User: The target is a helicase associated domain protein from Streptomyces, possibly just one domain of it, and the binder is a nanobody.

Target sequence: MSLTHCPKTEKSHAEARKGGSPAFERGLAALAQYKARTGSVGPVSRSHIEVLPDGTQVRLGVFLSNSKSRRAKLSTDKLQQLAAVGLDWAS

Starting nanobody: QVQLVESGGGLVQAGGSLRLSCAASGFTGTVLSMRWYRQAPGKEREWVAAILGSNGKTYYADSVKGRFTISRDNAKNTVYLQMNSLKPEDTAVYYCNVYERVSRLRRVDYWGQGTQVTVSA

Here is the predicted structure of the unmutated complex.
């Protein structure tokens, strides 16, 4: 009986999506900008794209829809930040 | 104490110009944007223009694009609305709004008392 084990720690694939922290920060920034310019957080069309000061195009409508549907998986801090901008479902 | 004071309204003929000012004071946090709204009798208040505190970028309602210009004096927290090519449908009370972040999780809107703009045909 030979015991063979895999001793190496395998790197995750570099192209696989990492956790959503940078995507959340871009989505939050886009929401905050939308609120600052329009005075409202909605309704936002699912197809709406918000362009940040650095030129980044954020699919804000998709971000909001996905965040709402997945809100049970958002950290308390993320929910608080969304609620602070004015999203009533995040409180 | 936060105060917003609008001025510069008045009576003007169609095709004329007016410049509105809003002097803002008493803020303790970060001004995120300054905005202009207007309300004609019997109608809901409508957004007209905004300028962002972070980068000074400006935005306009379609009904005023090319005719109105929002600007600000950062040193004085004063926002202006230059209104050119005025039309009778621009007749309204114009309100200044300032949107402030007072803490990480708290944001507040402040409103002025308004200034009347009347555009005669």
């Amino acid at each position: 009986m030979s015991l063979t084990h895999c001793p190496k720690t395998e790197k995750s694939h570099a192209e696989a999506r990492k956790g959503g922290s940078p995507a959340f920060e871009r989505g939050l920034a886009a929401l905050a900008q939308y609120k600052a310019r329009t005075g409202s957080v909605g309704p936002v069309s699912r197809s709406h794209i918000e362009v940040l000061p650095d030129g980044t195009q954020v699919r804000l409508g998709v971000f909001l829809s996905n965040s709402k549907s997945r809100r049970a998986k958002l950290s308390t801090d993320k929910l608080q930040q969304l609620a602070a901008v004015g999203l009533d479902w995040a409180s | 104490q936060v105060q917003l004071v609008e001025s510069g309204g008045g009576l003007v003929q169609a095709g004329g110009s007016l410049r509105l000012s809003c002097a803002a004071s008493g803020f303790t946090g970060t001004v995120l944007s300054m905005r202009w709204y207007r309300q004609a009798p019997g109608k809901e208040r409508e957004w007209v223009a905004a300028i962002l505190g972070s980068n000074g970028k400006t935005y306009y309602a379609d009904s005023v694009k090319g005719r109105f210009t929002i600007s600000r004096d950062n040193a004085k927290n004063t926002v202006y609305l230059q209104m050119n090519s005025l039309k009778p449908e621009d007749t309204a009370v114009y309100y200044c709004n300032v949107y402030e972040r007072v803490s990480r999780l708290r944001r507040v809107d402040y409103w002025g008392q308004g200034t009347q703009v009347t555009v005669s045909a």

Where on the target does the nanobody sit?

Expert: It covers two helical stretches, one running from Ala32 to Arg37 and the other from Asp77 to Val85. All structures and binding outcomes here are computer predictions, with nothing measured. Numbering is sequential along each chain and follows no antibody scheme.

On the first stretch, the binder's Ser33, Arg35 and Trp47 hydrogen bond to the target backbone, while its Ala50, Leu52, Tyr59 and Tyr99 pack around the side chains. The binder's CDR3 loop reaches the second stretch through Arg104, Leu105 and Arg107. This design is the current lead until a mutant improves on it.

User: What happens with Tyr99 to Leu and Leu105 to Ile, both in CDR3?

Expert: Computed binding goes down sharply. In the current lead, Tyr99 lies against the target's Lys35 and Ala36, and Leu105 against its Gln80, Gln81 and Ala84. The mutant has no reliable placement, so its contacts are unknown. The edits reshape hydrophobic side chains facing both stretches at once, and neither can be blamed alone.

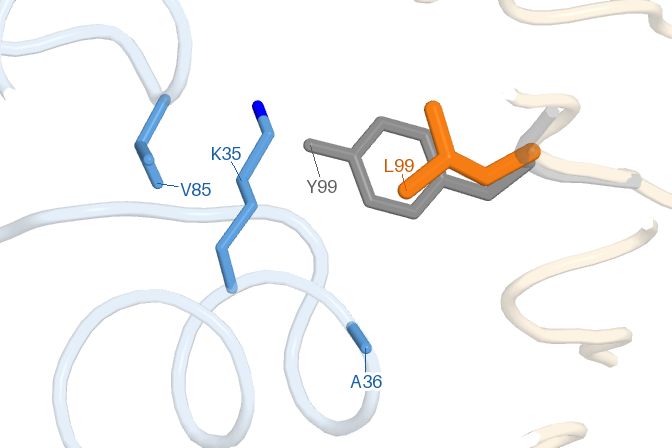
Binder Tyr99 to Leu, with the old side chain gray, the new one orange and target Lys35, Ala36 and Val85 blue. Each close-up shows one of several predicted models, with close polar atoms joined by dashes; the text goes by what most predictions agree on, which may be fewer bonds.

User: And Tyr99 to Leu with Arg104 to Gly?

Expert: That pair is predicted to be very harmful. Arg104 forms a salt bridge with the target's Asp77 and rests against its Gln81. Glycine supplies neither charge nor reach and tends to loosen a loop, which may help explain why the mutant finds no settled position.

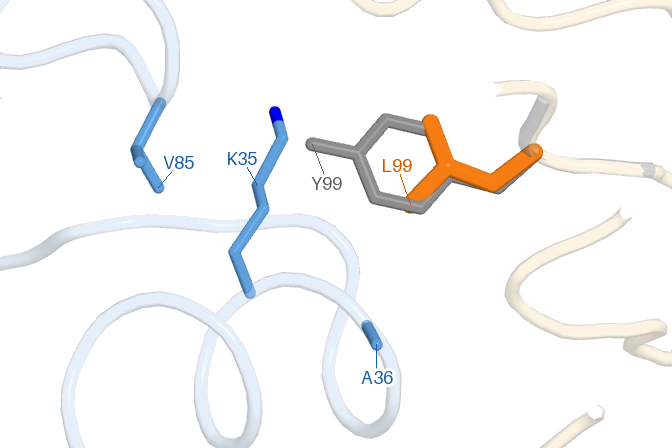
Binder Tyr99 to Leu beside target Lys35, Ala36 and Val85.

User: What about Ser33 to Met in CDR1, with Arg104 to Ser?

Expert: The modelled interaction gets much weaker, with no dependable docking. Ser33 sits against the target's Ala36 and hydrogen bonds to its backbone. Methionine is longer and lacks the hydroxyl, while serine at 104 cannot replace the salt bridge, so two polar links are probably lost.

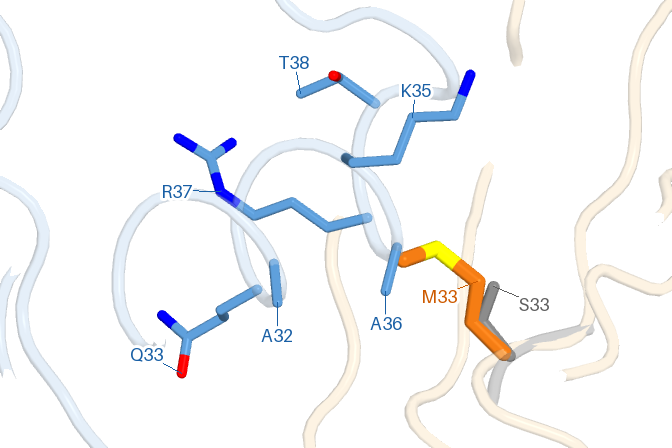
Binder Ser33 to Met near target Gln33, Lys35, Ala36 and Arg37.

User: How does Leu52 to Val in CDR2 fare alongside Arg104 to Phe?

Expert: Computed binding falls a long way. Leu52 spans the target's Gln33, Ala36 and Arg37, and the shorter valine may not reach across them. Phenylalanine has no charge to offer the target's Asp77. Both explanations are inferences, since the mutant's position is uncertain.

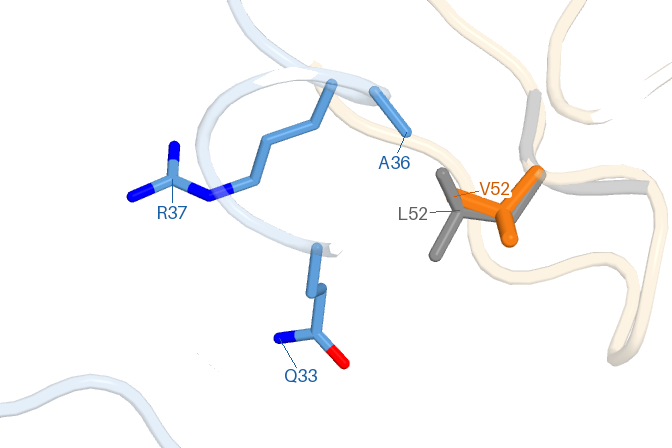
Binder Leu52 to Val with target Gln33, Ala36 and Arg37.

User: What do Ser33 to Tyr and Tyr99 to Asn do?

Expert: They make the modelled interaction far weaker, and no trustworthy complex emerges. A large ring replaces the small serine beside the target's Ala36, where it may crowd the helix. Meanwhile, the ring covering the target's Lys35 and Ala36 gives way to a short polar amide.

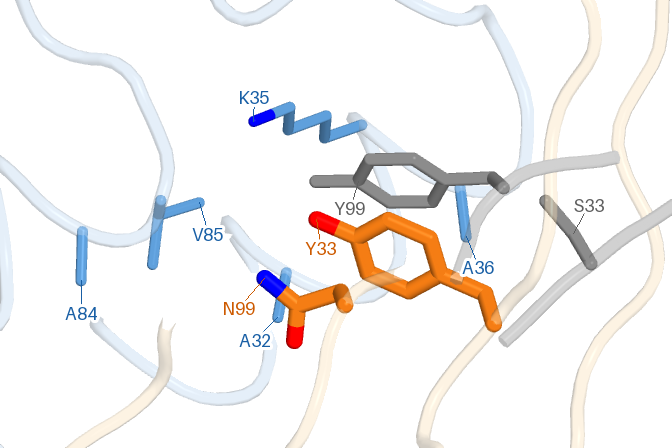
Binder Ser33 to Tyr and Tyr99 to Asn, with target Ala32, Lys35, Ala36, Ala84 and Val85.

User: And Tyr99 to Phe with Val108 to Asn, also in CDR3?

Expert: These are predicted to be strongly harmful. Phenylalanine keeps the ring that meets the target's Lys35 and Ala36, and Val108 has no lasting contact with the target. The mutant cannot be placed with confidence, and the contacts don't explain so large a loss.

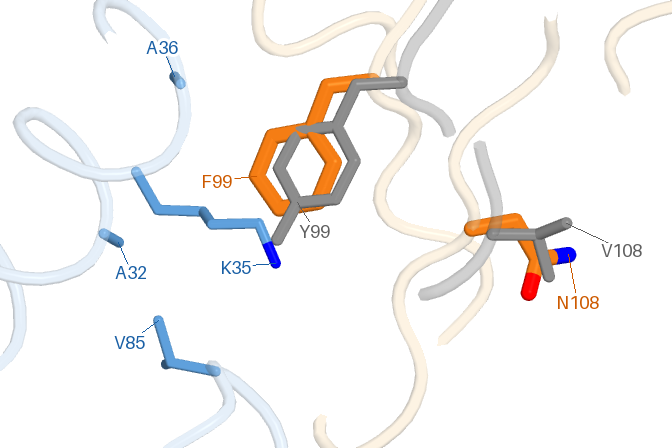
Binder Tyr99 to Phe and Val108 to Asn, with target Ala32, Lys35, Ala36 and Val85.

User: What follows from Arg35 to Ser in CDR1 and Tyr99 to Gln?

Expert: Computed binding drops steeply, and the nanobody docks differently. In the current lead, Arg35 hydrogen bonds to the backbone of the target's Lys35 and Ala36, whereas Ser35 only grazes its Ala84. Gln99 leaves the tyrosine's patch to lie against the target's Gly86 and bond to its backbone. These new contacts apparently fail to make up for the old ones.

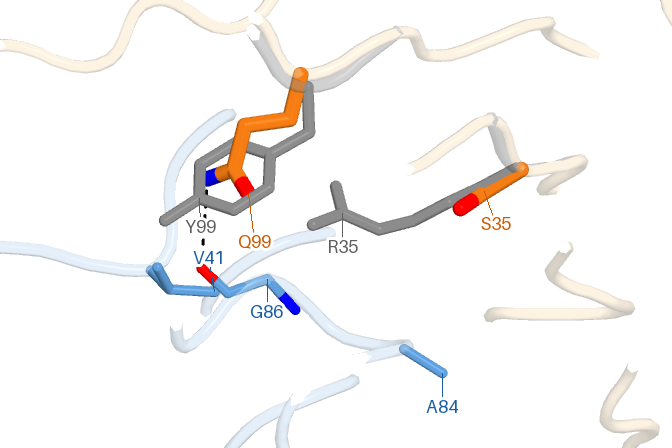
Binder Arg35 to Ser and Tyr99 to Gln, with target Val41, Ala84 and Gly86.

User: How about Asn55 to Met in CDR2 and Arg107 to Leu?

Expert: The modelled interaction becomes much weaker. Asn55 just brushes Pro53 in a target loop, and Arg107 leans on the target's Val85. Hydrophobic replacements look reasonable for such partners, yet the mutant has no clear binding position, and the contacts leave the loss unexplained.

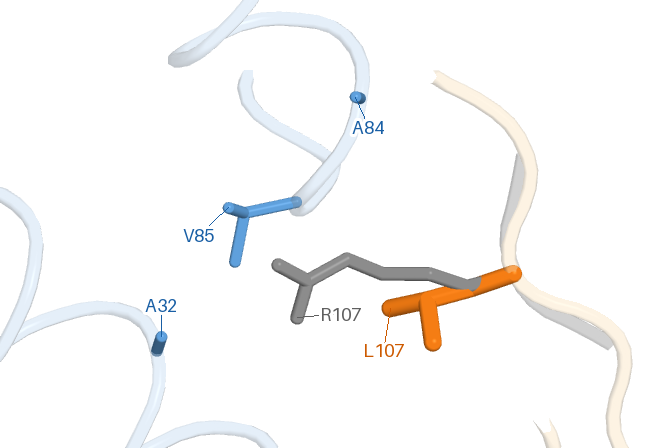
Binder Arg107 to Leu near target Ala32, Ala84 and Val85.

User: How about Gly53 to Ser in CDR2 and Arg107 to Tyr?

Expert: Computed binding goes up greatly, and this mutant becomes the current lead, carrying both edits forward. Where arginine meets only the target's Val85, Tyr107 covers Ala84 as well. A broad, flat ring plausibly suits these small nonpolar side chains. Ser53 makes no steady contact, just like the glycine it replaces, but it could affect the loop's shape, so the credit belongs to the pair.

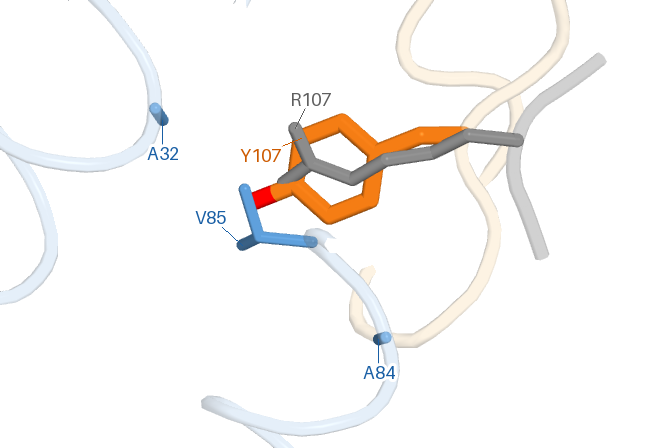
Binder Arg107 to Tyr near target Ala32, Ala84 and Val85.

User: What do Arg35 to His and Tyr99 to Leu do on that background?

Expert: They are predicted to be harmless, leaving computed binding about level, and are not kept. His35 touches the target's Ala36 without arginine's backbone hydrogen bonds, while Leu99 still meets its Lys35 and Ala36.

The nanobody shifts, losing the backbone bonds from its Ser33 and Trp47 and the contact between its Ala50 and the target's Arg37. In exchange, its framework Tyr37 touches the target's Gly39 and bonds to that backbone, and Trp47 meets the target's Thr38. This trade may offset the losses. Leucine at 99 is thus tolerable in at least one setting.

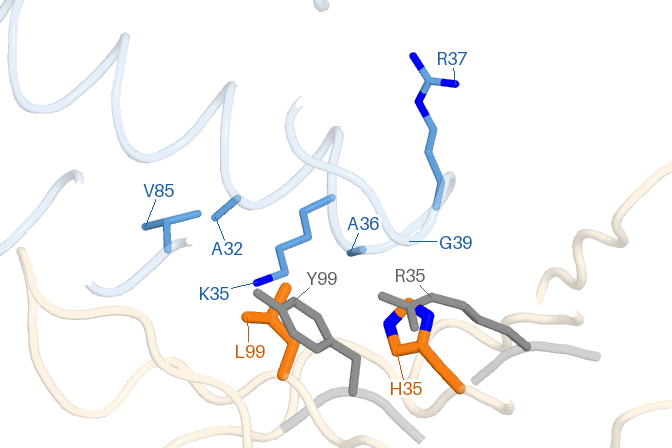
Binder Arg35 to His and Tyr99 to Leu, with target Lys35, Ala36, Arg37 and Gly39.

User: And Arg35 to Gln with Asp109 to Tyr in CDR3?

Expert: A large fall in computed binding follows, with no credible placement. Glutamine is shorter than arginine and may miss the backbone of the target's Lys35 and Ala36. Asp109 only skims that lysine, but tyrosine removes a complementary charge nearby and adds bulk.

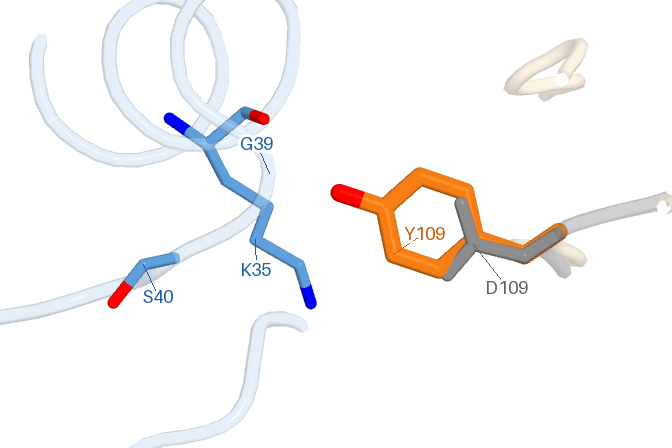
Binder Asp109 to Tyr beside target Lys35, Gly39 and Ser40.

User: What about Leu52 to Tyr and Tyr99 to Phe?

Expert: The modelled interaction gets far weaker. Tyr52 gains a hydrogen bond to the target's Gln33 and keeps touching its Ala36, but loses its Arg37. Phe99 adds the target's Ala32 to the tyrosine's contacts.

The whole binder shifts, however. Its Arg35 and Trp47 lose their bonds to the backbone of the target's Ala36 and Arg37, and its Ala50 comes off Arg37. Arg35 also nears the target's similarly charged Lys35, while Arg104 gains a salt bridge to the target's Glu25. The local gains seem to count for less than the disturbed grip on the helix.

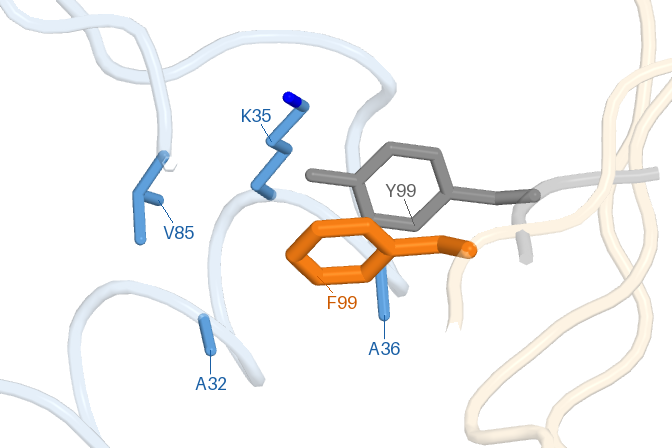
Binder Tyr99 to Phe with target Ala32, Lys35, Ala36 and Val85.

User: How do Ser33 to Arg and Asp109 to Phe fare?

Expert: Together they are predicted to be severely harmful, and the docking becomes uncertain. Arginine may not fit where serine bonds to the backbone of the target's Ala36. The pair also adds a positive charge and removes a negative one near the target's Lys35, which could cause repulsion.

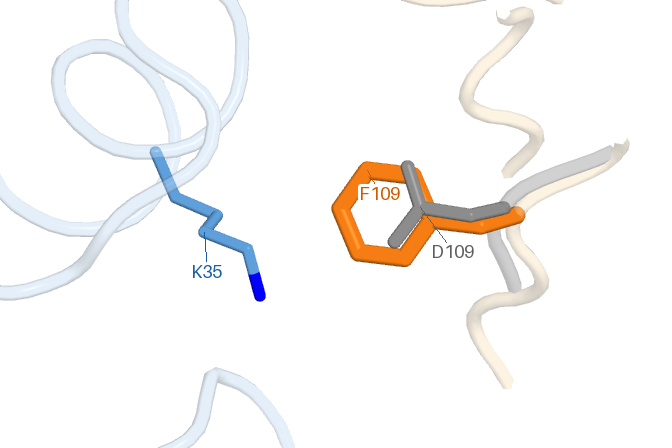
Binder Asp109 to Phe beside target Lys35.

User: And Ser33 to Gly with Tyr99 to Arg?

Expert: Computed binding goes down heavily, leaving no reliable complex to inspect. Glycine lacks the hydroxyl that can bond to the target's Ala36, and arginine puts a positive charge where tyrosine rests on the target's Lys35. Either could contribute.

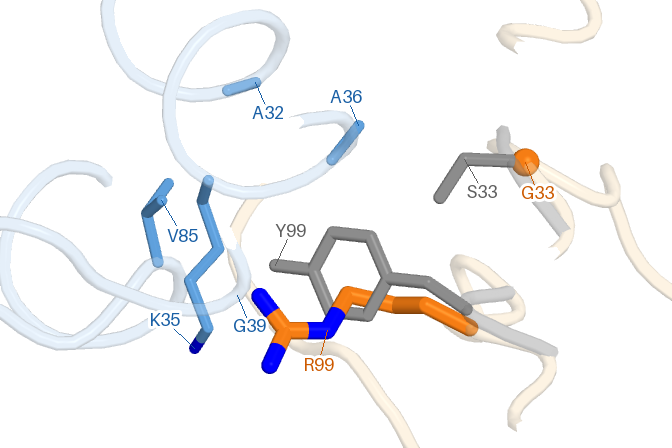
Binder Ser33 to Gly and Tyr99 to Arg, with target Ala32, Lys35, Ala36 and Gly39.

User: What happens with Met34 to Thr in CDR1 and Asn55 to Asp?

Expert: The modelled interaction gets stronger, and both edits join the current lead. Asp55 settles against the target's Pro53, which asparagine only brushes, while position 34 has no steady target contact before or after.

Elsewhere, the binder's Asp109 gains a salt bridge with the target's Lys35. The binder's Arg35 now touches the target's Gly39, though it loses its backbone bond to Lys35 and sits close to that lysine's charge. A subtle resettling may underlie the gain, but the two edits' shares cannot be separated.

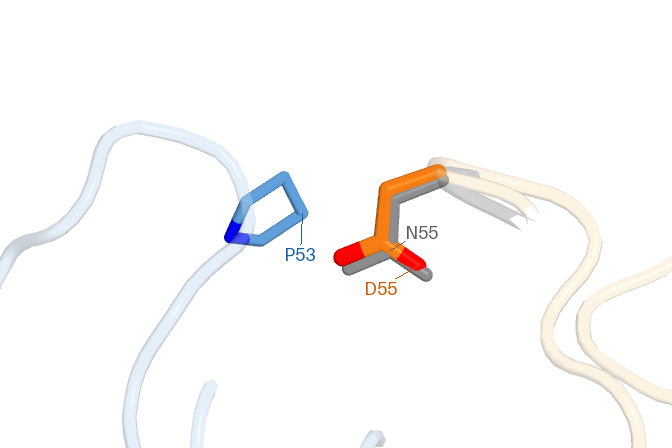
Binder Asn55 to Asp beside target Pro53.

User: What about Leu52 to Phe and Tyr59 to Ile, both in CDR2?

Expert: This mutant is predicted to be very harmful and is not kept. Leu52 and Tyr59 both press against the target's Arg37, with the leucine also reaching its Gln33 and Ala36. A bulkier residue at 52 and the loss of the ring at 59 may spoil that fit, though there is no dependable structure to confirm it.

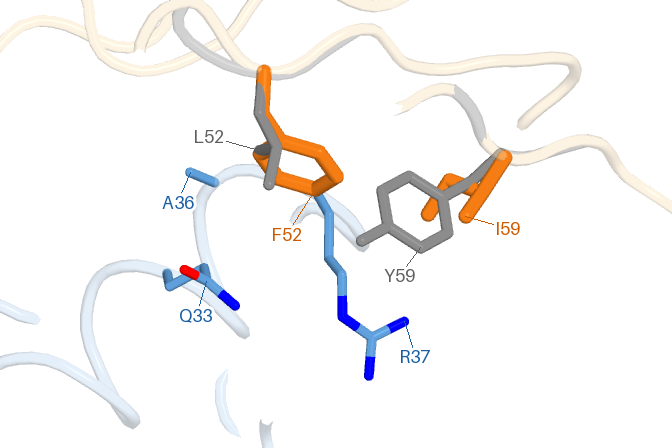
Binder Leu52 to Phe and Tyr59 to Ile, with target Gln33, Ala36 and Arg37.

User: Which design comes out best overall?

Expert: It is the one carrying Met34 to Thr, Gly53 to Ser, Asn55 to Asp and Arg107 to Tyr. Its computed binding is far above the starting design's, and its interface is predicted with confidence.

Final nanobody: QVQLVESGGGLVQAGGSLRLSCAASGFTGTVLSTRWYRQAPGKEREWVAAILSSDGKTYYADSVKGRFTISRDNAKNTVYLQMNSLKPEDTAVYYCNVYERVSRLRYVDYWGQGTQVTVSA

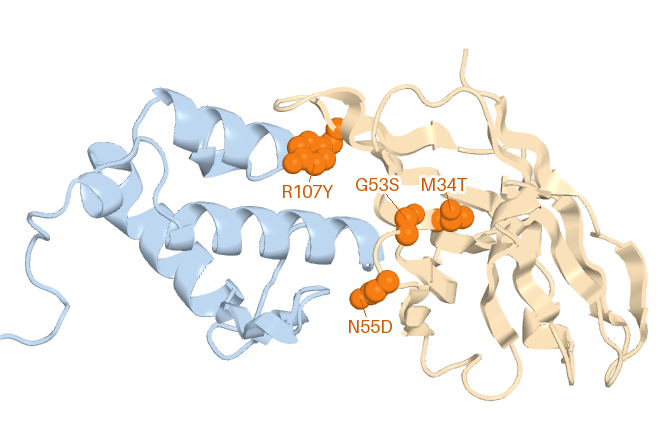
The whole final complex, with the target pale blue, the binder pale orange and the side chains that differ from the start as orange spheres.

User: So what does this target want from a binder?

Expert: The predictions favor hydrogen bonds to the backbone of the target's Ala36 and Arg37, supplied by a small serine at binder position 33, a long arginine at 35 and tryptophan at 47. Around these, the binder's Ala50, Leu52 and Tyr59 enclose the target's Arg37, and its Tyr99 covers the target's Lys35 and Ala36. Histidine at 35 with leucine at 99 is a tolerated alternative.

On the second stretch, they favor Leu105 against the target's glutamines and a tyrosine ring at 107 over its Ala84 and Val85, a gain seen together with Ser53. Opposite charges pair the binder's Arg104 with the target's Asp77, and its Asp109 with the target's Lys35. The binder's Asp55, introduced with Thr34, adds contact with the target's Pro53.

The predictions argue against replacing the binder's Ser33, resizing its Leu52, removing the charges at 104 and 109, or putting an amide or a positive charge at 99. Every mutant carries two edits, so each of these cautions is an inference from pairs.